Researcher: What surface does this nanobody cover? Its target is a phytocyanin domain-containing protein from the BOP clade of grasses.

Target: MWRCLCMSMLFKYSPSAHNVVAVNAAGYKSCSAPRGAKVYKSGSDRVTLARGTNYFICSFPGHCQAGMKIAVTAA

Starting nanobody: QVQLQESGGGLVQAGGSLRLSCAASGTLFGILLMGWYRQAPGKEREFVATIISNGRTYYADSVKGRFTISRDNAKNTVYLQMNSLKPEDTAVYYCAVTDRGRPPNPYWGQGTQVTVSS

A model of the two together, with the target as the first chain:
């Protein structure tokens, strides 16, 4: 049976000052995005979450390190 | 409201120096970072430097070793010391401040022109 019917998340932000980059746990901790990481930059992005913990950072320099990141767990 | 007042731009010969300042005033809840971006004619705005609340600094590769970002927390002011200036540094320089909030509150200055003549 499909677990992909679980949650989505709406990211609302100022696109001139932020973006949303999907990363793995290592990238979340180190504030780095792997090559080819999915980048959202519209200012209003609905993102379908995978089961388990989903990690997102802002890749603007210094933003993730200043705390602009989120970990979201979808059951 | 938050106001950003930029100063220090101008015309300088290649190899010269300038110091930009940006003072943030108004209702602030906790500055998370302060920084500088620049935009040359016909180009997209690009990152120059940022300093975050714990004092760590980040620089674009094109300015490392020549530019130094610093801040005076008592005055809520960020500085950009620009040394060994090159014609390619010519741009409008924008101060950027992100204040604590939900979501974090970004503010931009009006821009100050820096022109480096050869």

Modeller: It covers target loop residues P61 and G62, helical H63, Q65 and A66, strand residue M68 and, on another loop, A17. Numbering is sequential along each chain, not by an antibody scheme. All structures and outcomes here are predicted, not measured.

Researcher: In the binder, L33 rests on target H63, P104 on M68 and P106 on A17. What do L33I, P104F and P106T do?

Modeller: The variant ranks higher and becomes the working design. I33 adds target A66, F104 keeps M68, and T106 hydrogen-bonds to H18. Binder W108 gains a hydrogen bond to target S14, while T98 loses its packing on M68. The new polar contacts may help, but no substitution can be credited alone.

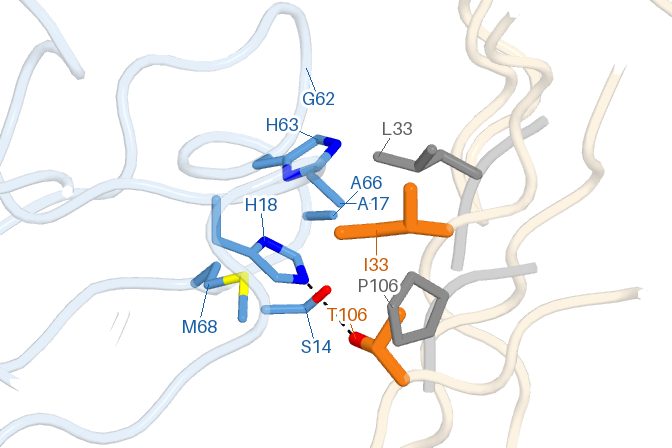
L33I and P106T near target H18, H63 and A66, with old side chains gray, new ones orange and target residues blue. Only one of the repeated predictions is pictured each time, with dashes for its possible hydrogen bonds; the discussion ignores those that don't recur across predictions.

Researcher: What about L32V, T50S and F104L? L32 in CDR1 grazes target A66, T50 in CDR2 grazes P61 and H63, and F104 in CDR3 lies against M68.

Modeller: That ranks lower. S50 hydrogen-bonds to the target's P61 backbone and L104 still meets M68, but the smaller side chains may fill the interface less well.

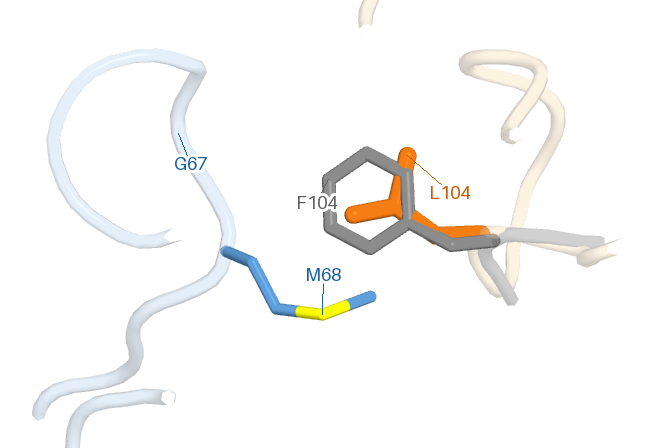
F104L beside target G67 and M68.

Researcher: Suppose those light contacts grow instead, with L32F and T50M, while T106H replaces the partner of target H18?

Modeller: It ranks far lower, with no reliable placement on the target. Crowding is plausible, though there are no contacts to confirm it.

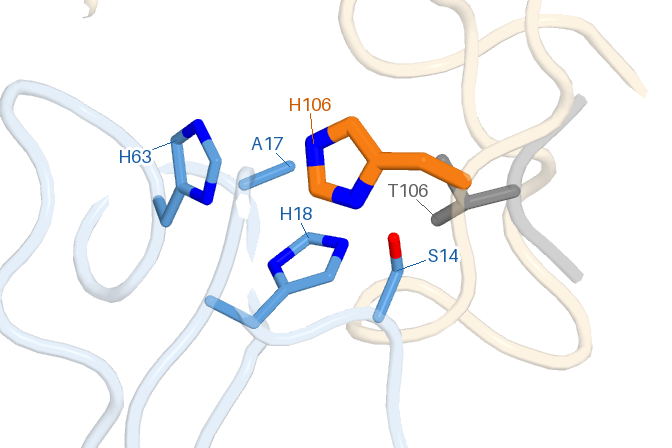
T106H overlaid on the earlier pose, near target S14, A17 and H18.

Researcher: I52 in CDR2 nestles against target G62, Q65 and A66. How does I52W fare with L32V, near A66, and F104M, on M68?

Modeller: Far lower, and the prediction settles on no clear pose. Tryptophan may be too bulky beside the helix.

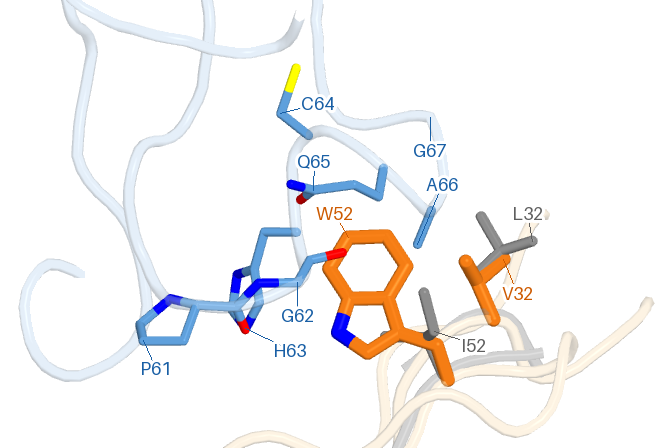
I52W and L32V on the earlier pose, by target G62, Q65 and A66.

Researcher: And L32I, I52S and F104L, at those same contacts?

Modeller: This also ranks far lower, without a dependable pose. Small, polar serine would probably give up isoleucine's hydrophobic packing.

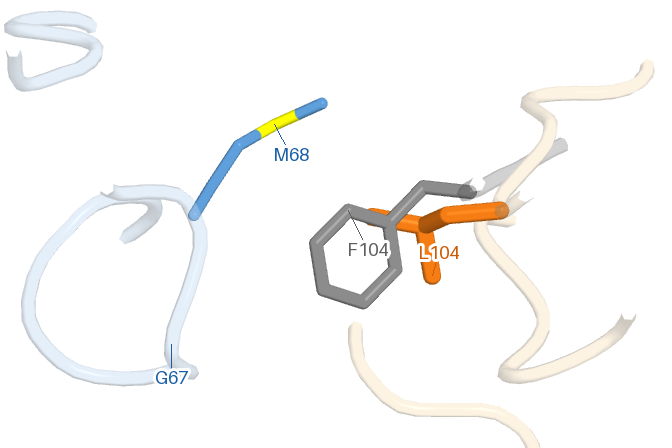
F104L on the earlier pose, beside target G67 and M68.

Researcher: Binder Y58 in CDR2 covers target P61 and G62. What if Y58F joins L32V and T50D at the lightly touching positions?

Modeller: The variant ranks lower. F58 keeps both partners, D50 hydrogen-bonds to target H63, and binder I33 and T98 gain packing against M68. Partly burying a charge may cost more than that bond repays.

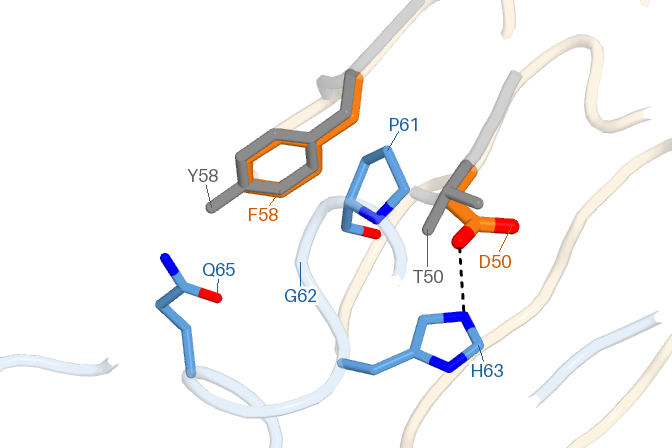
Y58F and T50D with target P61, G62 and H63.

Researcher: Take Y58W on that same patch, plus T98V in CDR3, where threonine just brushes target H18.

Modeller: This pair ranks higher, and both enter the working design. W58 spans target P61, G62 and now Q65, while V98 lightly touches H18 and M68. The broader ring probably covers more surface, and valine may suit the nonpolar methionine nearby.

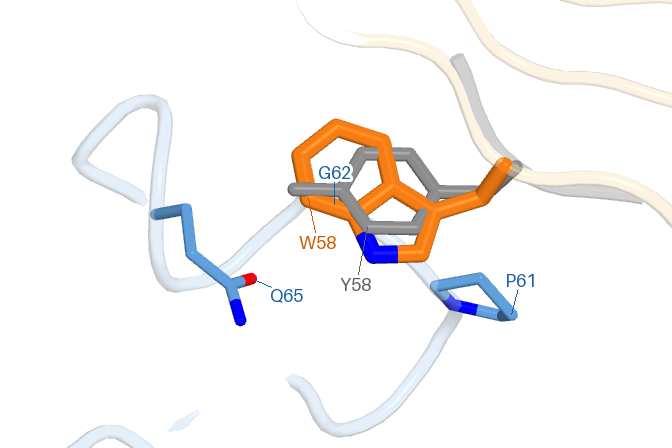
Y58W with target P61, G62 and Q65.

Researcher: I33 now contacts target H63, A66 and M68. What follows from I33V, with T50S near P61 and V98F near H18?

Modeller: A far lower rank. F98 reaches target A17, H18, H63 and M68, but V33 loses A66, F104 loses M68, and T106 and W108 lose contacts with S14. The added ring seems to displace its neighbours.

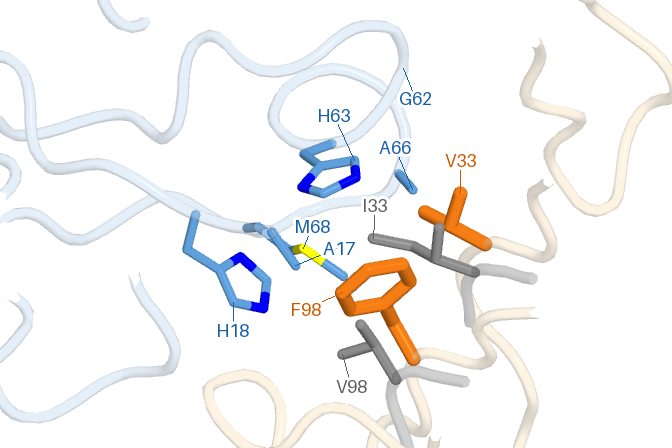
I33V and V98F among target A17, H18, H63, A66 and M68.

Researcher: What about I33S and T50S at those sites, with F104Y, where phenylalanine lies on target G67 and M68?

Modeller: They rank far lower. S33 only skims target H63 and M68, S50 bonds to the P61 backbone, and Y104 moves to I70. Lost hydrophobic packing is a likely cause.

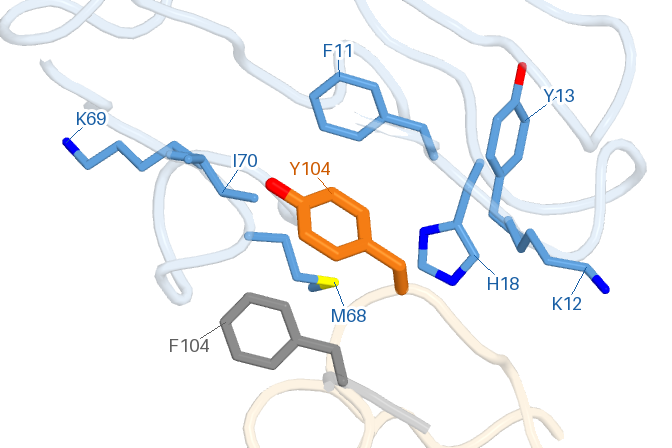
F104Y near target M68 and I70, with the old binder overlaid on the new pose.

Researcher: Consider I52F, F104G and T106P. I52 sits against the target helix, F104 on G67 and M68, and T106 touches S14 while bonding to H18.

Modeller: The combination ranks far lower and has no trustworthy pose. A ring at 52 could crowd the helix, and the other substitutions could reshape CDR3.

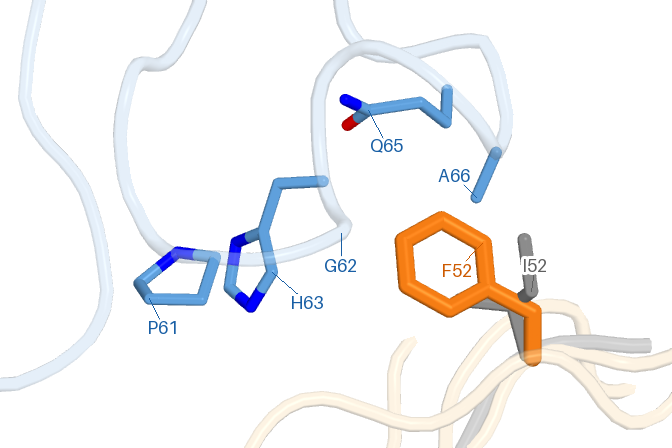
I52F on the earlier pose, near target G62, Q65 and A66.

Researcher: How about I52V at that helix contact, with R56I? Binder R56 only brushes target Q65.

Modeller: It ranks lower. The pose shifts, V52 and I56 make only glancing contacts, and framework F47 comes off target P61, although binder L32 gains G67 and M68. Isoleucine's extra carbon may help seat the nanobody.

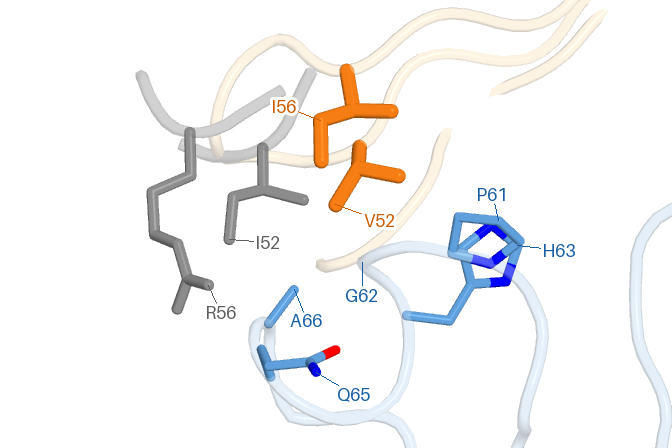
I52V and R56I by target P61, G62, Q65 and A66.

Researcher: L32F, I33M and I52M all replace binder residues that touch target A66, L32 only faintly. Where does that land?

Modeller: Far lower, with the placement uncertain. All stay hydrophobic, which suggests that shape matters too.

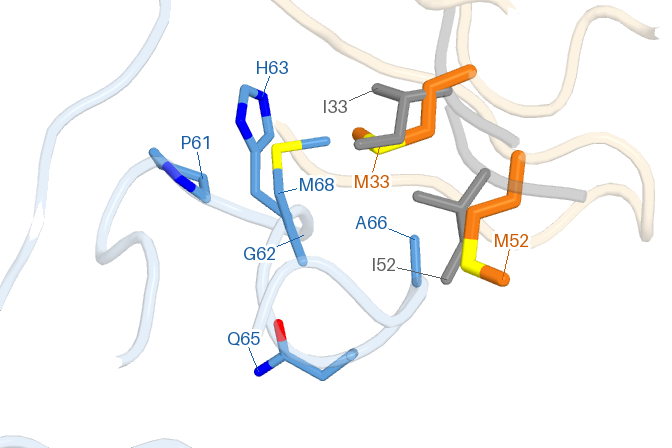
I33M and I52M with target H63, Q65, A66 and M68.

Researcher: And I33D with W58Y? I33 meets target H63, A66 and M68, while W58 covers P61, G62 and Q65.

Modeller: That ranks far lower, and no convincing complex emerges. Earlier designs accommodate Y58, so suspicion falls on placing aspartate's charge against a largely nonpolar patch.

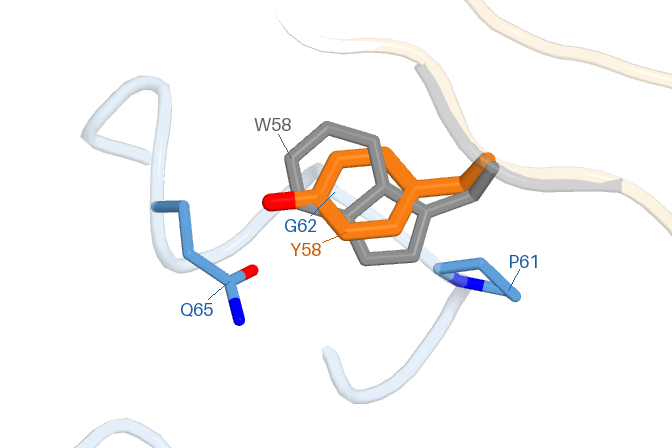
W58Y on the earlier pose, beside target P61, G62 and Q65.

Researcher: T50 grazes target P61 and H63, next to the patch under W58. What do T50V and W58V give?

Modeller: A far lower ranking and an unresolved pose. Valine probably cannot cover the proline and glycine as a flat aromatic ring does.

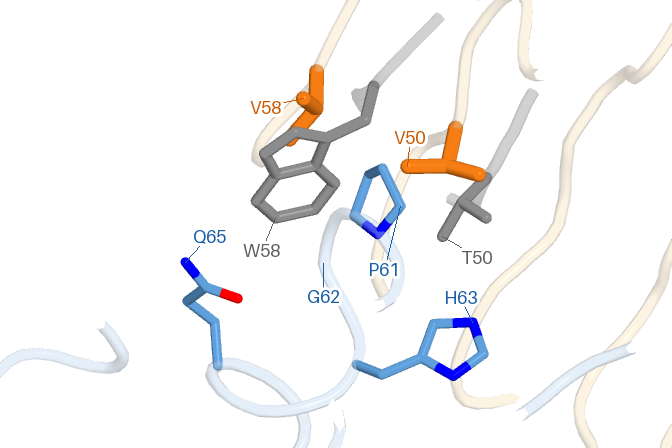
W58V and T50V on the earlier pose, near target P61, G62, H63 and Q65.

Researcher: What of W58F on that patch, with T106P replacing the threonine at target S14 and H18?

Modeller: The variant ranks lower. F58 keeps tryptophan's partners and P106 rests on target A17 and H18, but the hydrogen bonds from binder T106 and W108 disappear. Binder T50 and P103 form others, so the contacts don't clearly explain the drop.

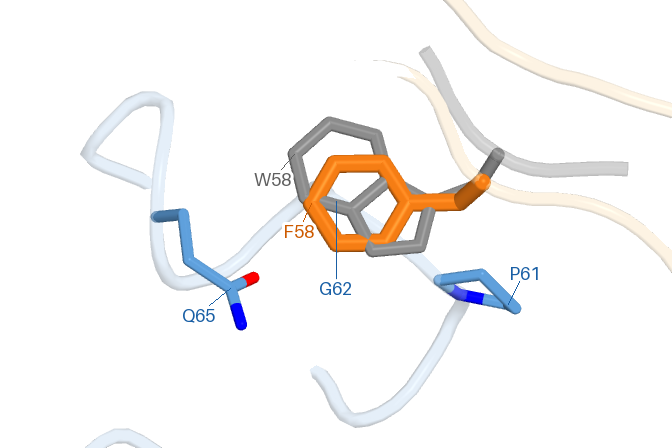
W58F against target P61, G62 and Q65.

Researcher: Suppose I33L and I52N alter the contacts with the target helix, and T106G removes the side chain bonding to H18?

Modeller: That ranks far lower, with no well-defined pose. Polar asparagine may suit the helix contact poorly, and glycine may loosen CDR3.

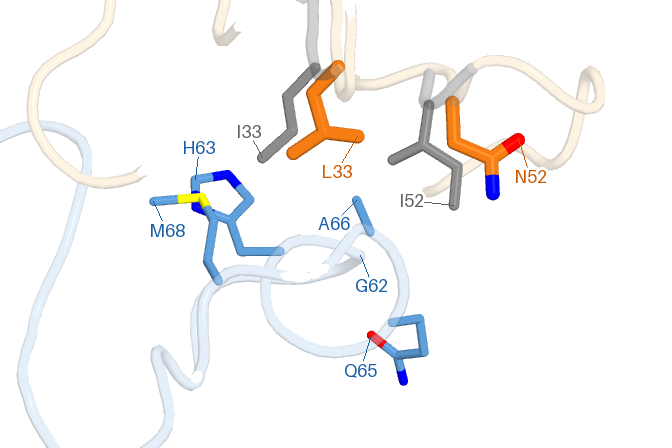
I33L and I52N on the earlier pose, by target H63, Q65 and A66.

Researcher: How do F104G, N105Q and T106V fare? F104 lies on target G67 and M68, N105 has no steady partner, and T106 meets S14 and H18.

Modeller: They rank higher, and all join the working design. The backbones of G104 and V106 hydrogen-bond to target S14, which Q105 brushes, and V106 fits against S14, A17 and H18. Binder P103 now covers target M68 and bonds to H18 through its backbone, while W108 switches its hydrogen bond from S14 to S16. Glycine's flexibility may let CDR3 lie along this target loop, though it is no guarantee, as the variant with I52F and T106P shows.

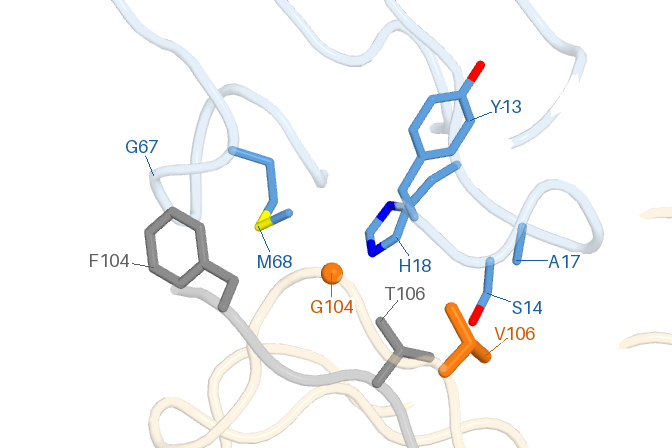
T106V and F104G with target S14, A17, H18 and M68.

Researcher: Then what about P103F and V106T at those new contacts, with W58Y over target P61, G62 and Q65?

Modeller: The rank is far lower. F103 reaches target residues including F11, V20 and M68, and T106 bonds to H18, but Y58 loses Q65, and the bonds from binder G104 and W108 to target S14 and S16 vanish. The new ring may pull CDR3 out of register.

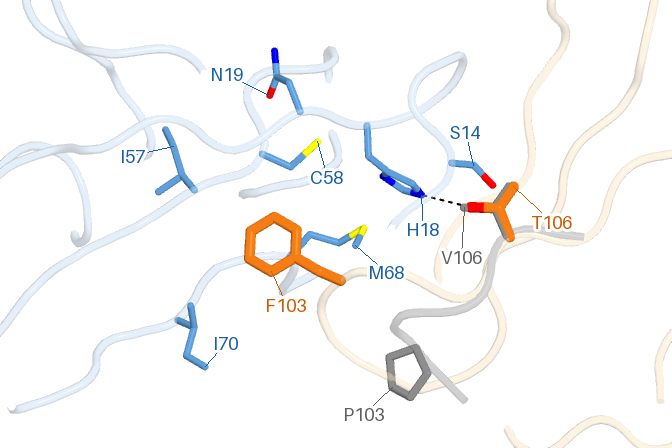
P103F and V106T near target S14, H18 and M68, with the old binder overlaid on the new pose.

Researcher: And I33S with G104S? I33 presses on target H63 and A66, and G104's backbone bonds to S14.

Modeller: This ranks far lower. The pose shifts, S33 merely skims target H63 and M68, S104 has no steady contact, and binder P103 and V106 lose their backbone hydrogen bonds. Serine probably offers too little packing at 33 and may disfavor the loop shape glycine allows.

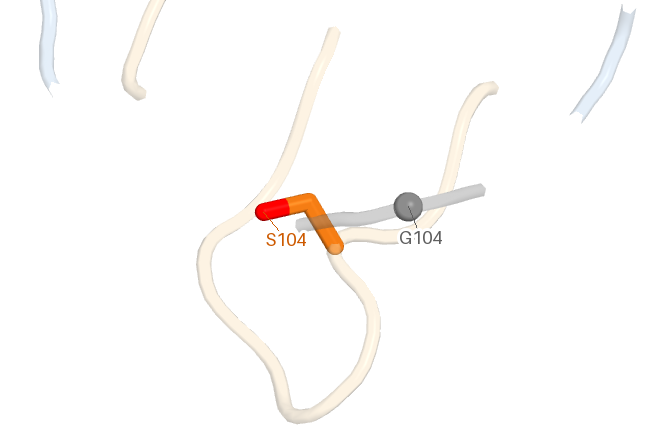
G104S, with the old binder overlaid on the new pose.

Researcher: Which design is best overall?

Modeller: The one carrying L33I, Y58W, T98V, P104G, N105Q and P106V relative to the start. It ranks far higher than the starting nanobody, and its interface is confidently predicted.

Its sequence: QVQLQESGGGLVQAGGSLRLSCAASGTLFGILIMGWYRQAPGKEREFVATIISNGRTWYADSVKGRFTISRDNAKNTVYLQMNSLKPEDTAVYYCAVVDRGRPGQVYWGQGTQVTVSS

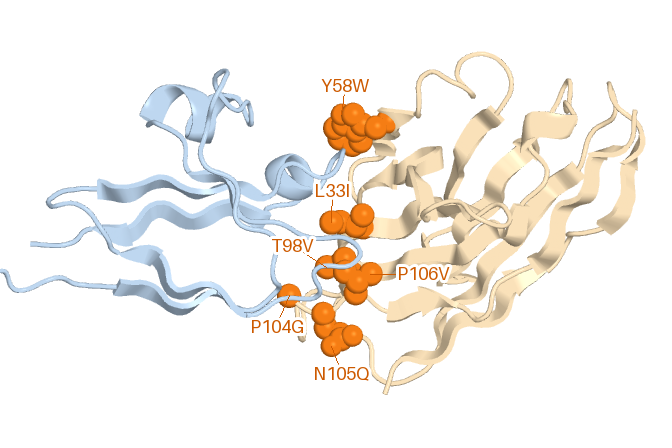
The whole final complex, with the target pale blue, the binder pale orange and side chains that differ from the start as orange spheres.

Researcher: So what does this target want from a binder?

Modeller: The substitutions come in groups, so individual preferences are inferences. The predictions favor branched, hydrophobic isoleucines at binder 33 and 52 against the target helix, and a broad aromatic, W58, over P61, G62 and Q65, with framework F47 also on P61. In CDR3 they favor compact residues: P103 on target M68 and H18, G104 offering its backbone to S14, and V106 against S14, A17 and H18. Framework W108 completes that side, on target S16 and A17.

They disfavor polar or charged residues at binder 33 and 52, resizing I52, losing the ring at 58, replacing T50, and adding bulky rings at 98 or 103. Extra contacts appear to be a poor trade when they cost the helix packing or the hydrogen bonds to the target's S14 loop.